# Substitutions in an antibody Fv against a translation elongation factor-like protein

The target is a translation elongation factor-like protein from unclassified Candidatus Altiarchaeales.

Target sequence: MVEKQKVGEVFTYFAKPCVAGIKVTDGFLEIGDKILIRGHTTNFEQFIESMQIEHKPIQRAEAGQSIGVKVRERVRPHDVVYKIQANG

Starting Fv, numbered sequentially along its heavy (H:) and light (L:) chains: VH: EVQLVQSGAEVKKPGASVKVSCKASGYTFTDGFIHWVRQAPGQGLEWIGGINPKYGLAYYRRKFQGRVTMTADTSTSTVYMELSSLRSEDTAVYYCARFVYIPEGETWVADYWGQGTLVTVSS VL: DVQVTQSPSSLSASVGDRVTITCRSSQSLLYSNGNTYFSWYLHKPGKAPQLLIYDVSTRASGVPDRFSGSGSGTDFTLTISSLQPEDFATYYCLQGSISNWTFGQGTKVEIK

Predicted structure:
């Protein structure tokens, strides 16, 4: 069984580096987490292989922080970010 | 020291399943992924998939989806790979490997590998 | 899908020779959708693969300095500056991420 928890929202997208700006709104995100990004035109999953705050690498982001995450597909402002967890 | 110790060799008939274990020690089990790679006789290395033990989330190469299942048991620090509907071409040595993030270089690397498990599928 | 072409498929060399092995990726590390990472492995029959080089050019702990990696874009090279008896093996490159690994086909280095 797979659960998803809303953890954030996309606020911008930097096309050249393919980086999503994500505001973490609930819980936390860590390197290695699997996320789902979903919006009107957006629906894909990926692992977080790197995260940055102000161009500095971090391993964990808490609610209230705004982070950069390299993404496999274009994202749009207001796309919702979920953390995916398996329950067994 | 980091170690990945795999279960012993298996002989199977076509149509059967095999479950190979990979027991990790010497590091925090949930801090990295365990990937599985195989090598058939006379062939190169072939990636099968991987699992994040922290959440039990697995990801498989498309070729193997539907036939492979990976699971993790955090209480024993062990990952399992089960391959079903075996065919003769599944005869191979199966390896597990640790894939970890190295913060200093902002990079990921497969640094430690298990000793390999020979699976032979024959009529 | 990322494809990685490794060459040569085999070579014969003598102890002391300089050996060069190349991999070419169908997708540049700079332009991939998501992070990917490039590494080299040594593999002998009956043994586990051994990490030699990661992050294109960084030697793994305990790897002799006769091994070096270089490259950028789509082209990557492993060089053995002076081949030793223990270096006869098959070498593989890997372009990998958490969710997708692609190996080169391998290069078997044999004693002449």
């Amino acid at each position: 069984m797979v659960e998803k928890q809303k953890v954030g929202e996309v606020f911008t997208y930097f096309a050249k580096p393919c980086v999503a700006g994500i505001k973490v709104t609930d819980g936390f995100l860590e390197i290695g987490d699997k996320i789902l990004i979903r919006g009107h035109t957006t629906n894909f999953e990926q692992f977080i292989e790197s995260m940055q705050i102000e161009h500095k690498p971090i391993q964990r982001a808490e609610a209230g922080q705004s982070i950069g995450v390299k993404v496999r597909e274009r994202v749009r402002p207001h796309d919702v970010v979920y953390k995916i967890q398996a329950n067994g | 020291e980091v170690q990945l110790v795999q279960s012993g060799a298996e002989v199977k008939k076509p149509g059967a399943s095999v479950k190979v274990s990979c027991k990790a020690s010497g590091y925090t089990f949930t801090d990295g992924f365990i990937h599985w790679v195989r090598q058939a006789p006379g062939q190169g290395l072939e990636w099968i998939g991987g699992i994040n033990p922290k959440y039990g989330l697995a990801y498989y190469r498309r070729k193997f989806q539907g036939r492979v299942t990976m699971t993790a048991d955090t209480s024993t620090s062990t990952v399992y790979m089960e391959l079903s509907s075996l065919r003769s071409e599944d005869t191979a040595v199966y390896y597990c490997a640790r894939f970890v993030y190295i913060p200093e270089g902002e990079t990921w690397v497969a640094d430690y590998w298990g000793q390999g498990t020979l699976v032979t599928v024959s009529s | 899908d990322v494809q990685v072409t490794q060459s040569p498929s085999s070579l014969s060399a003598s102890v002391g020779d300089r050996v060069t092995i190349t991999c070419r990726s169908s997708q540049s590390l700079l332009y991939s959708n998501g992070n990917t990472y490039f590494s080299w492995y040594l593999h002998k029959p009956g043994k586990a693969p051994q990490l030699l080089i990661y992050d294109v050019s960084t030697r793994a702990s305990g790897v002799p300095d006769r091994f070096s990696g270089s490259g950028s874009g789509t082209d990557f090279t492993l060089t053995i500056s002076s081949l030793q008896p223990e270096d006869f093996a098959t070498y593989y490159c890997l372009q990998g991420s958490i969710s997708n690994w692609t190996f080169g086909q391998g290069t078997k280095v044999e004693i002449k």

All structures and binding outcomes here are computed predictions, untested by experiment.

## Mutant 1: H:L57F

Problem: H:Leu57 in CDR-H2 rests against target Lys34, Gln85 and Ala86, all in strands. What does a larger, aromatic side chain do here?

Solution: Predicted binding is about the same, so the starting design stays. Phenylalanine keeps those contacts and adds target Ile84, suggesting that the site has room for a ring.

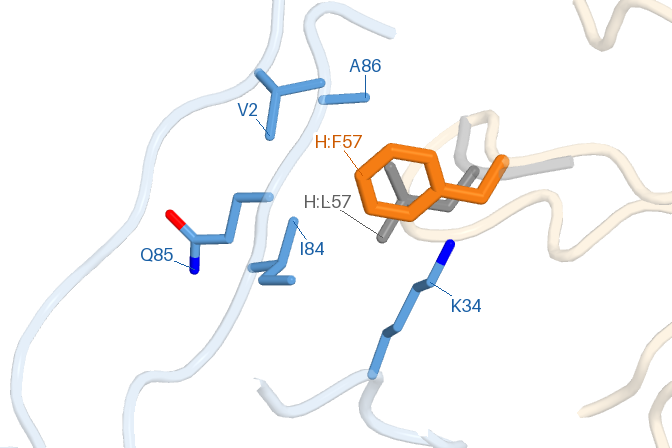
H:L57F, with the old side chain in gray, the new one in orange and target Val2, Lys34, Ile84, Gln85 and Ala86 in blue. In every panel, a dashed line is a polar contact in that particular model; the text follows the consensus of the predictions, so the two can differ.

## Mutant 2: H:F33W

Problem: H:Phe33 in CDR-H1 lies against target Gly32 and Phe47. How does tryptophan compare?

Solution: The mutant is predicted to bind far more weakly and is dropped. No reliable model of the complex emerges. The larger indole may not fit a space that suits a phenyl ring.

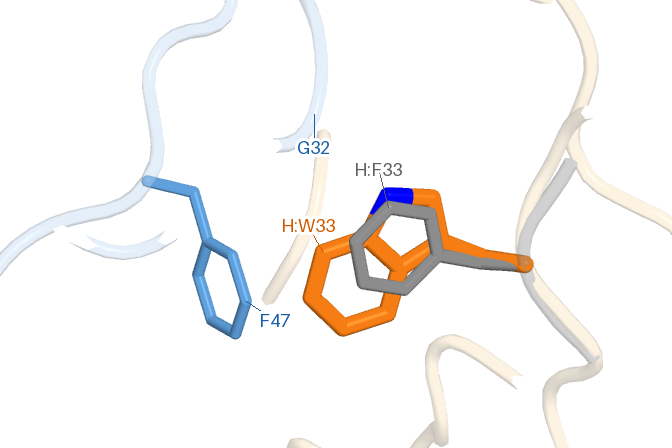
H:F33W overlaid on the earlier design's pose, with target Gly32 and Phe47.

## Mutant 3: L:S99G

Problem: L:Ser99 in CDR-L3 also touches target Phe47. What follows when glycine removes its side chain?

Solution: Serine stays, as the glycine version is predicted to bind much more weakly. Its placement on the target is uncertain, but glycine could both sacrifice the contact and loosen the loop.

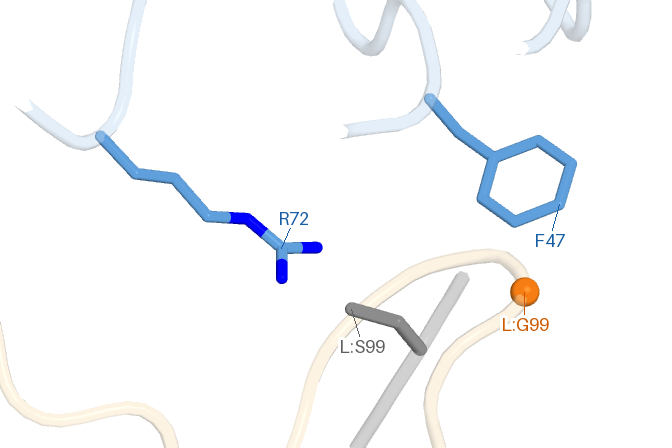
L:S99G beside target Phe47 and Arg72.

## Mutant 4: L:I98F

Problem: L:Ile98 in CDR-L3 packs against target Phe47 and Glu49, and its backbone hydrogen-bonds to that glutamate. What is the effect of phenylalanine?

Solution: This Fv is predicted to bind far more weakly and is set aside. It has no dependable bound structure. Although both residues are hydrophobic, a flat ring may fit poorly where compact, branched isoleucine sits.

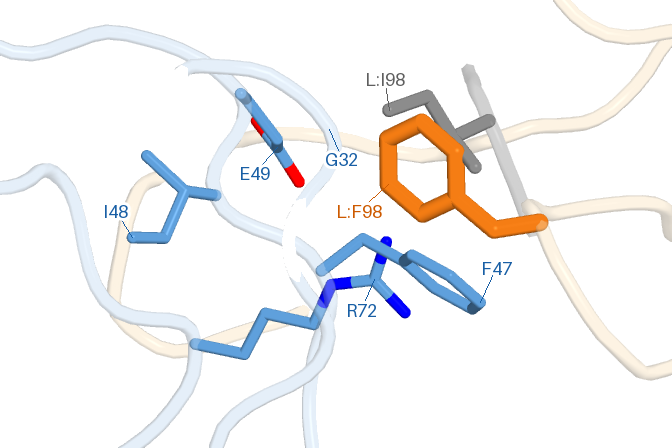
L:I98F with target Gly32, Phe47, Ile48, Glu49 and Arg72.

## Mutant 5: H:F33E/H:Y55D

Problem: H:Phe33 contacts target Gly32 and Phe47. H:Tyr55 in CDR-H2 lies against target Asp33 and Gln85 and hydrogen-bonds to the aspartate. What if both rings become acids?

Solution: The pair is predicted to bind much more weakly, and neither substitution is kept. The binding mode is unresolved. Lost packing and repulsion from target Asp33 are both plausible, but the two effects cannot be separated.

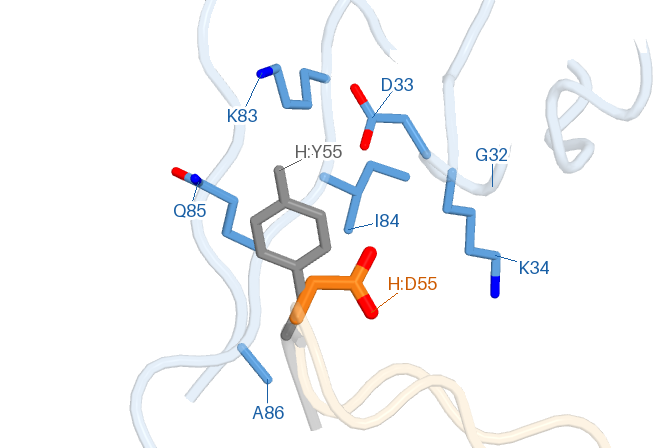
H:Y55D overlaid on the earlier design's pose, near target Asp33, Lys34, Ile84 and Gln85.

## Mutant 6: L:L30W/L:I98Y

Problem: L:Leu30 in CDR-L1 grazes target Lys70, while L:Ile98 sits against target Phe47 and Glu49. How do two large aromatics fare?

Solution: With both, the Fv is predicted to bind far more weakly, so they are discarded. It cannot be placed with confidence. Tyrosine may share phenylalanine's apparent difficulty at L:98, though the tryptophan could also contribute.

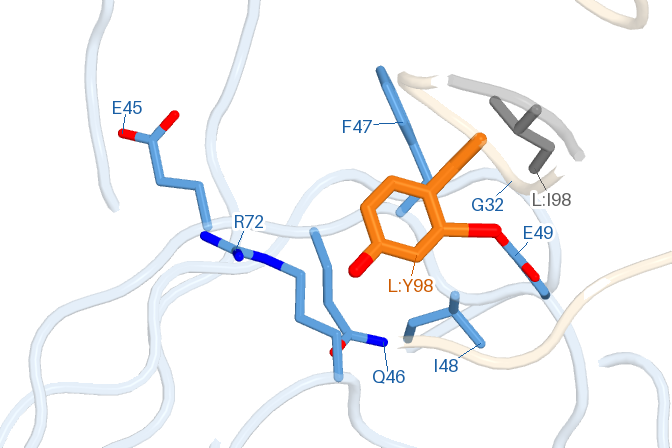
L:I98Y near target Gly32, Phe47, Glu49 and Arg72.

## Mutant 7: L:N35K

Problem: L:Asn35 in CDR-L1 makes only glancing contact with target Glu49, Ser50 and Lys70. What does a positive charge do among these neighbours?

Solution: The lysine mutant is predicted to bind much more weakly, and asparagine remains. No trustworthy pose shows why. Lysine's length or repulsion from target Lys70 might outweigh any attraction to Glu49.

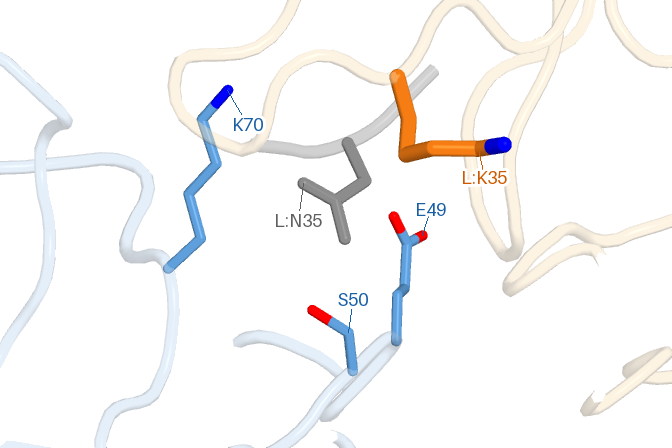
L:N35K overlaid on the earlier design's pose, with target Glu49, Ser50 and Lys70.

## Mutant 8: L:N35D/L:I98F

Problem: L:Asn35, beside target Glu49, Ser50 and Lys70, now becomes aspartate, while L:Ile98, against target Phe47 and Glu49, becomes phenylalanine. What is the combined result?

Solution: The combination is predicted to bind more weakly and is not adopted. Its pose is uncertain. The drop is smaller than with L:I98F alone, hinting that aspartate compensates somewhat, perhaps by attracting target Lys70.

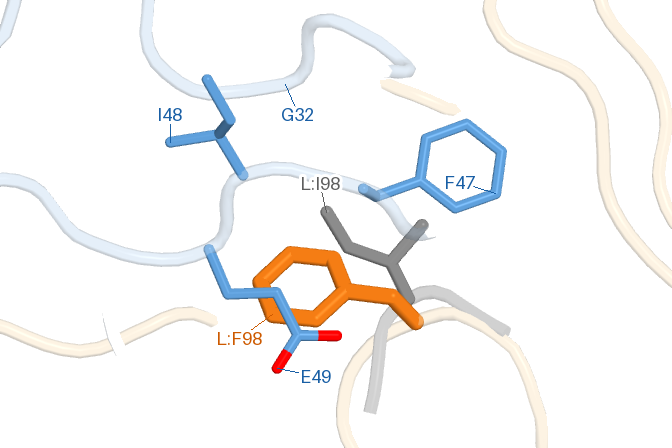
L:I98F overlaid on the earlier design's pose, with target Gly32, Phe47, Ile48 and Glu49.

## Mutant 9: L:S97P

Problem: L:Ser97 in CDR-L3 just brushes target Glu49. What happens when proline constrains its backbone?

Solution: Proline gives an Fv predicted to bind more weakly, so serine stays. No clear bound arrangement appears. So faint a contact hardly explains the loss, which may instead reflect an altered loop shape.

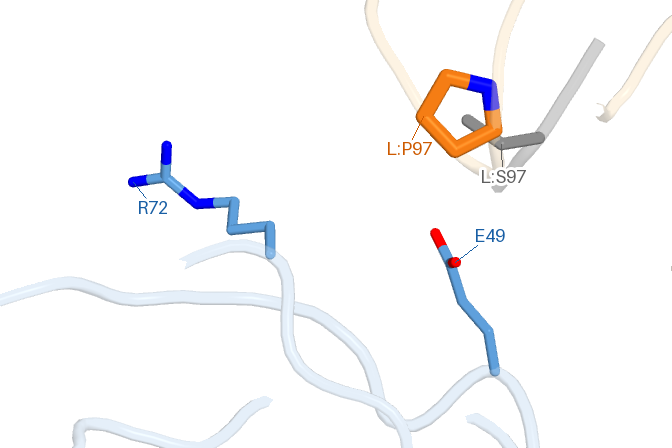
L:S97P with target Glu49 and Arg72.

## Mutant 10: L:S97G

Problem: The same L:Ser97, at the edge of target Glu49, becomes glycine. How does extra backbone freedom affect the design?

Solution: It is predicted to bind far more weakly, and the starting design remains the best design so far. The pose is again unresolved. With both proline and glycine disfavored, serine probably helps shape the loop that presents L:Ile98.

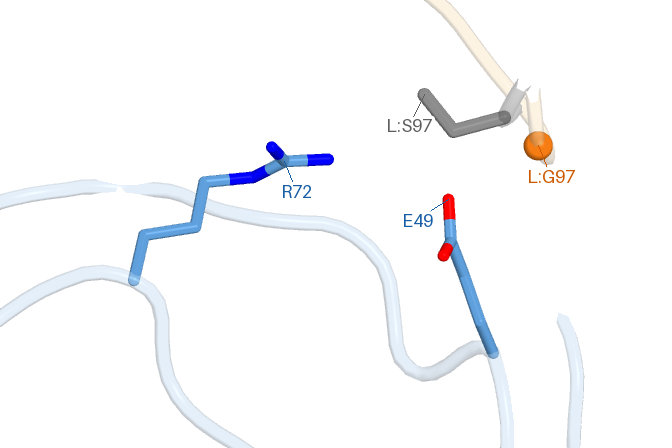
L:S97G overlaid on the earlier design's pose, with target Glu49 and Arg72.

## Mutant 11: H:K54R

Problem: H:Lys54 in CDR-H2 forms a salt bridge with target Glu30. What changes when arginine supplies the charge?

Solution: Predicted binding is essentially unchanged, and lysine is retained. Arginine pairs with target Glu30 and Asp33 and hydrogen-bonds to the backbone of target Ile31. The added contacts bring no evident gain, so positive charge may be what matters.

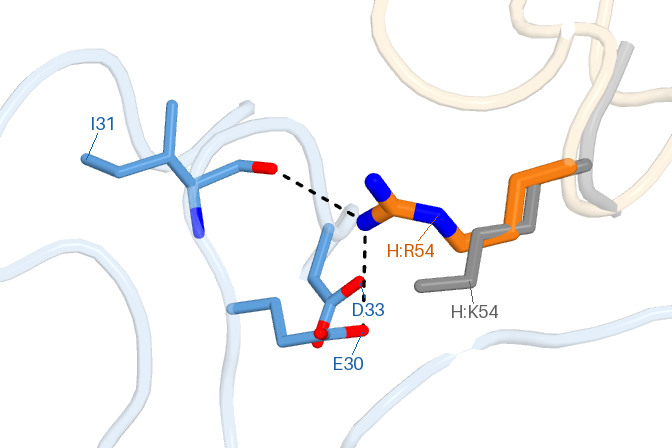
H:K54R with target Glu30, Ile31 and Asp33.

## Mutant 12: H:Y55Q

Problem: H:Tyr55 hydrogen-bonds to target Asp33 and leans on both it and Gln85. How does a slimmer, neutral glutamine perform?

Solution: The mutant is predicted to bind more tightly and becomes the best design so far. H:Gln55 still touches target Asp33 and hydrogen-bonds to the backbones of target Lys34 and Ile84, while its own backbone bonds to that of target Ala86. A flexible amide probably reaches these strand backbones more easily than a ring does.

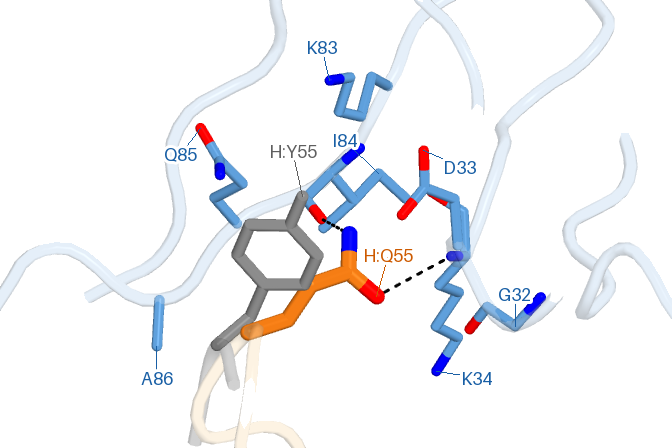
H:Y55Q with target Asp33, Lys34, Ile84, Gln85 and Ala86.

## Mutant 13: H:Y101H/L:S99M

Problem: In the design carrying H:Y55Q, H:Tyr101 in CDR-H3 rests on target Ile31 and Gln59, and L:Ser99 touches target Phe47. What do histidine and methionine bring?

Solution: Together they yield an Fv predicted to bind more weakly, and neither is carried forward. Histidine keeps the Ile31 contact and hydrogen-bonds to Gln59, while methionine still meets Phe47. Reduced ring packing or crowding by methionine could be responsible, but the contacts do not settle it.

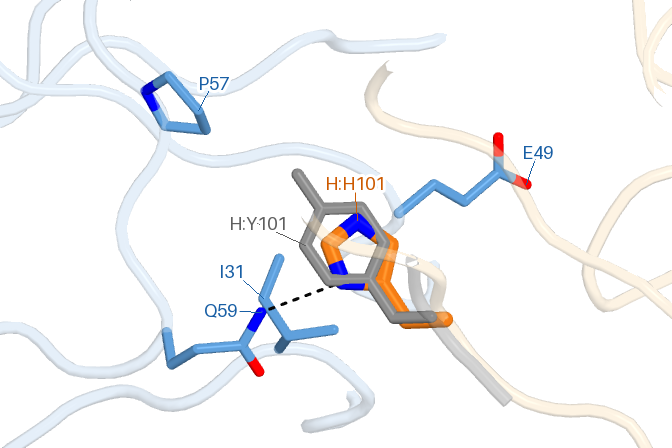
H:Y101H with target Ile31, Glu49, Pro57 and Gln59.

## Mutant 14: H:G56L/L:L30D

Problem: H:Gly56 in CDR-H2 skims target Ala86, and L:Leu30 has no persistent target contact in the best design so far. What comes of leucine and aspartate here?

Solution: The mutant is predicted to bind about as tightly and is not kept. Leucine only skims Ala86, and aspartate finds no steady partner. Elsewhere, L:Asn35 gains a hydrogen bond to target Lys70 while L:Ile98 loses its backbone bond to target Glu49, changes that may cancel.

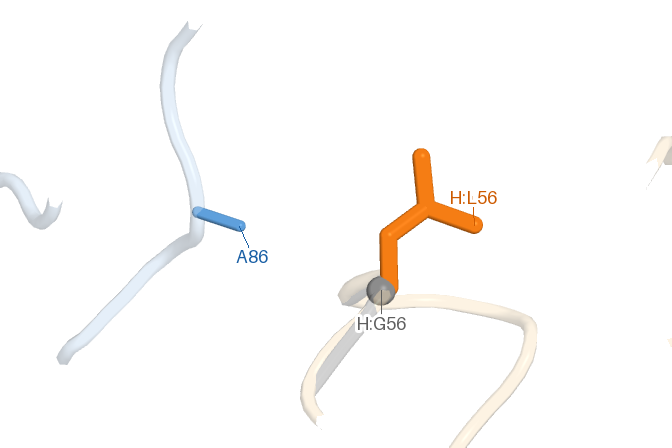
H:G56L beside target Ala86.

## Mutant 15: H:N52E

Problem: H:Asn52 in CDR-H2 hydrogen-bonds to the backbone of target Gly32. How does glutamate behave in its place?

Solution: The Fv is predicted to bind far more weakly, so the substitution is rejected. No convincing complex is found. Charged glutamate cannot donate a hydrogen bond from its side chain, and target Glu30 and Asp33 may also repel it.

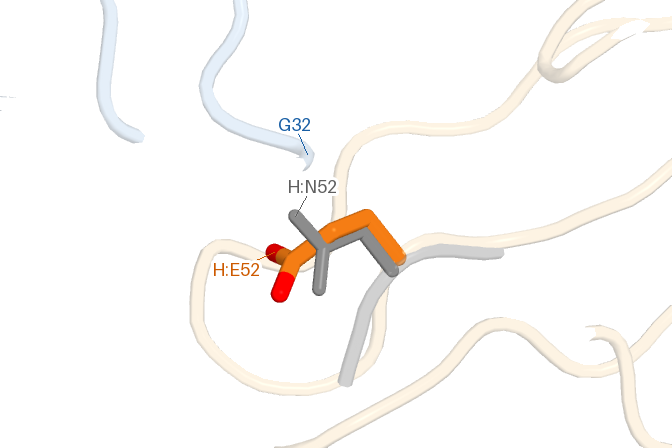
H:N52E overlaid on the earlier design's pose, with target Gly32.

## Mutant 16: H:W108N

Problem: H:Trp108 in CDR-H3 lies across target Ile31 and Glu49 and hydrogen-bonds to the latter's backbone. What if small, polar asparagine takes over?

Solution: Tryptophan stays, because the mutant is predicted to bind much more weakly. Its bound geometry is uncertain. Asparagine can donate a hydrogen bond, but probably lacks the indole's reach and broad packing surface.

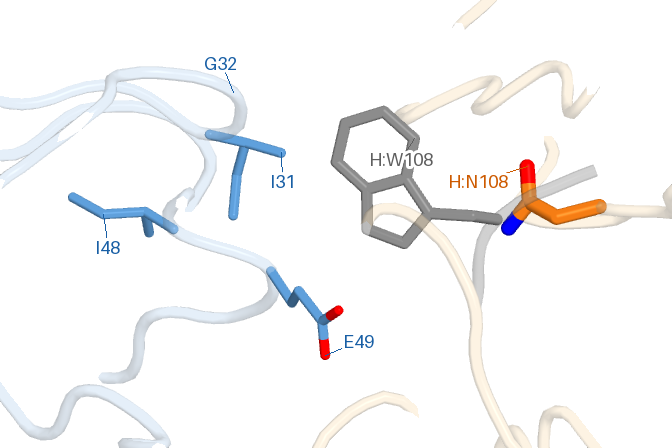
H:W108N with target Ile31, Gly32, Ile48 and Glu49.

## Mutant 17: H:L57F/H:P103L

Problem: H:Leu57 now contacts target Lys34, Ile84, Gln85 and Ala86, while H:Pro103 in CDR-H3 scarcely reaches target loop residues Pro57 and Gln59. What does enlarging both do?

Solution: The pair is predicted to bind more tightly and joins H:Y55Q in the best design so far. H:Phe57 adds target Val2, and H:Leu103 settles against target Pro57, Ile58 and Gln59. H:Lys54 also gains a salt bridge to target Asp33, and H:Gln55 packs against target Lys34 and Gln85.

Broader packing is the likely reason. H:L57F alone makes little difference in the starting design, which points toward the leucine, but the background differs and H:P103L is not tested separately.

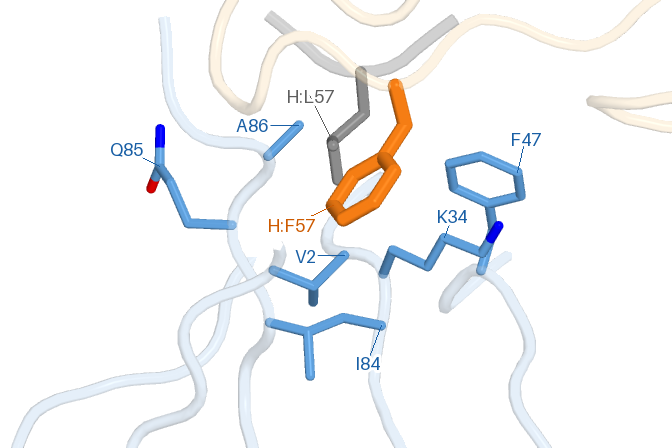
H:L57F with target Val2, Lys34, Phe47, Ile84, Gln85 and Ala86.

## Mutant 18: H:N52Q

Problem: H:Asn52 still bonds to the backbone of target Gly32. What results from lengthening this amide by a methylene group?

Solution: With glutamine, the Fv is predicted to bind more tightly, and the substitution is kept. The Gly32 bond persists. H:Gln55 gains a hydrogen bond to the backbone of target Ala86 but gives up its contacts with target Asp33 and Lys34. L:Asn33 now packs against target Arg72, and L:Asn35 against target Glu49.

The longer side chain may let the Fv settle differently. Since similarly sized glutamate is strongly disfavored, the neutral amide appears important.

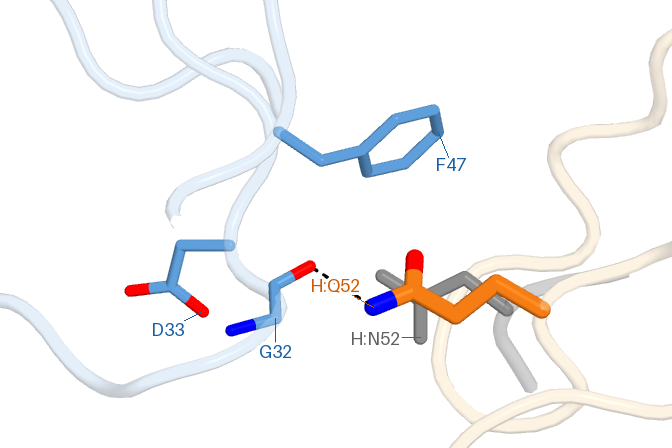
H:N52Q with target Gly32, Asp33 and Phe47.

## The resulting design

The best design overall carries H:N52Q/H:Y55Q/H:L57F/H:P103L. It is predicted to bind far more tightly than the starting Fv, with a confidently modelled interface.

Final sequence: VH: EVQLVQSGAEVKKPGASVKVSCKASGYTFTDGFIHWVRQAPGQGLEWIGGIQPKQGFAYYRRKFQGRVTMTADTSTSTVYMELSSLRSEDTAVYYCARFVYILEGETWVADYWGQGTLVTVSS VL: DVQVTQSPSSLSASVGDRVTITCRSSQSLLYSNGNTYFSWYLHKPGKAPQLLIYDVSTRASGVPDRFSGSGSGTDFTLTISSLQPEDFATYYCLQGSISNWTFGQGTKVEIK

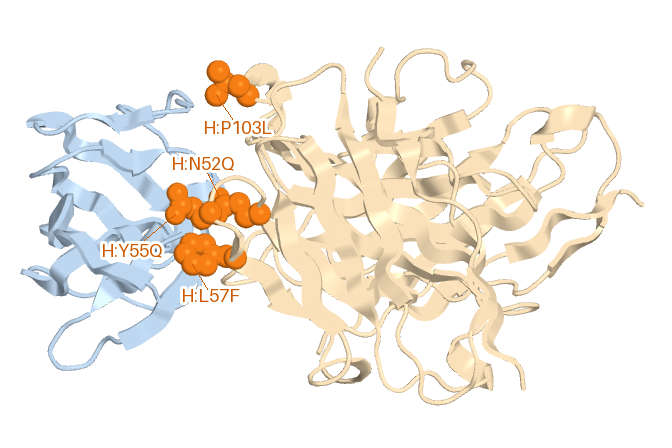
The whole final complex, with the target in pale blue, the binder in pale orange and side chains that differ from the start as orange spheres.

## What this target wants from a binder

The predictions favor closely fitted packing around target Phe47, supplied by H:Phe33, H:Phe57, H:Tyr59 and L:Ile98. They also favor aromatics over target Ile31, with H:Tyr101 alongside H:Trp108, which bonds to the backbone of target Glu49. Extra hydrophobic bulk is favored at H:Phe57 and H:Leu103 together, against the target's Ile84 to Ala86 strand and Pro57 to Gln59 loop.

For polar contacts, the preference is for neutral glutamines at H:52 and H:55, bonding to the target backbone at Gly32 and Ala86. Either lysine or arginine suits H:54, opposite target Glu30 and Asp33.

The predictions argue against a larger ring at H:33, aromatics at L:98, glutamate at H:52, lysine at L:35, asparagine at H:108 and paired acids at H:33 and H:55. They also favor keeping the CDR-L3 serines, avoiding glycine at L:97 or L:99 and proline at L:97, however modest those serines' contacts look.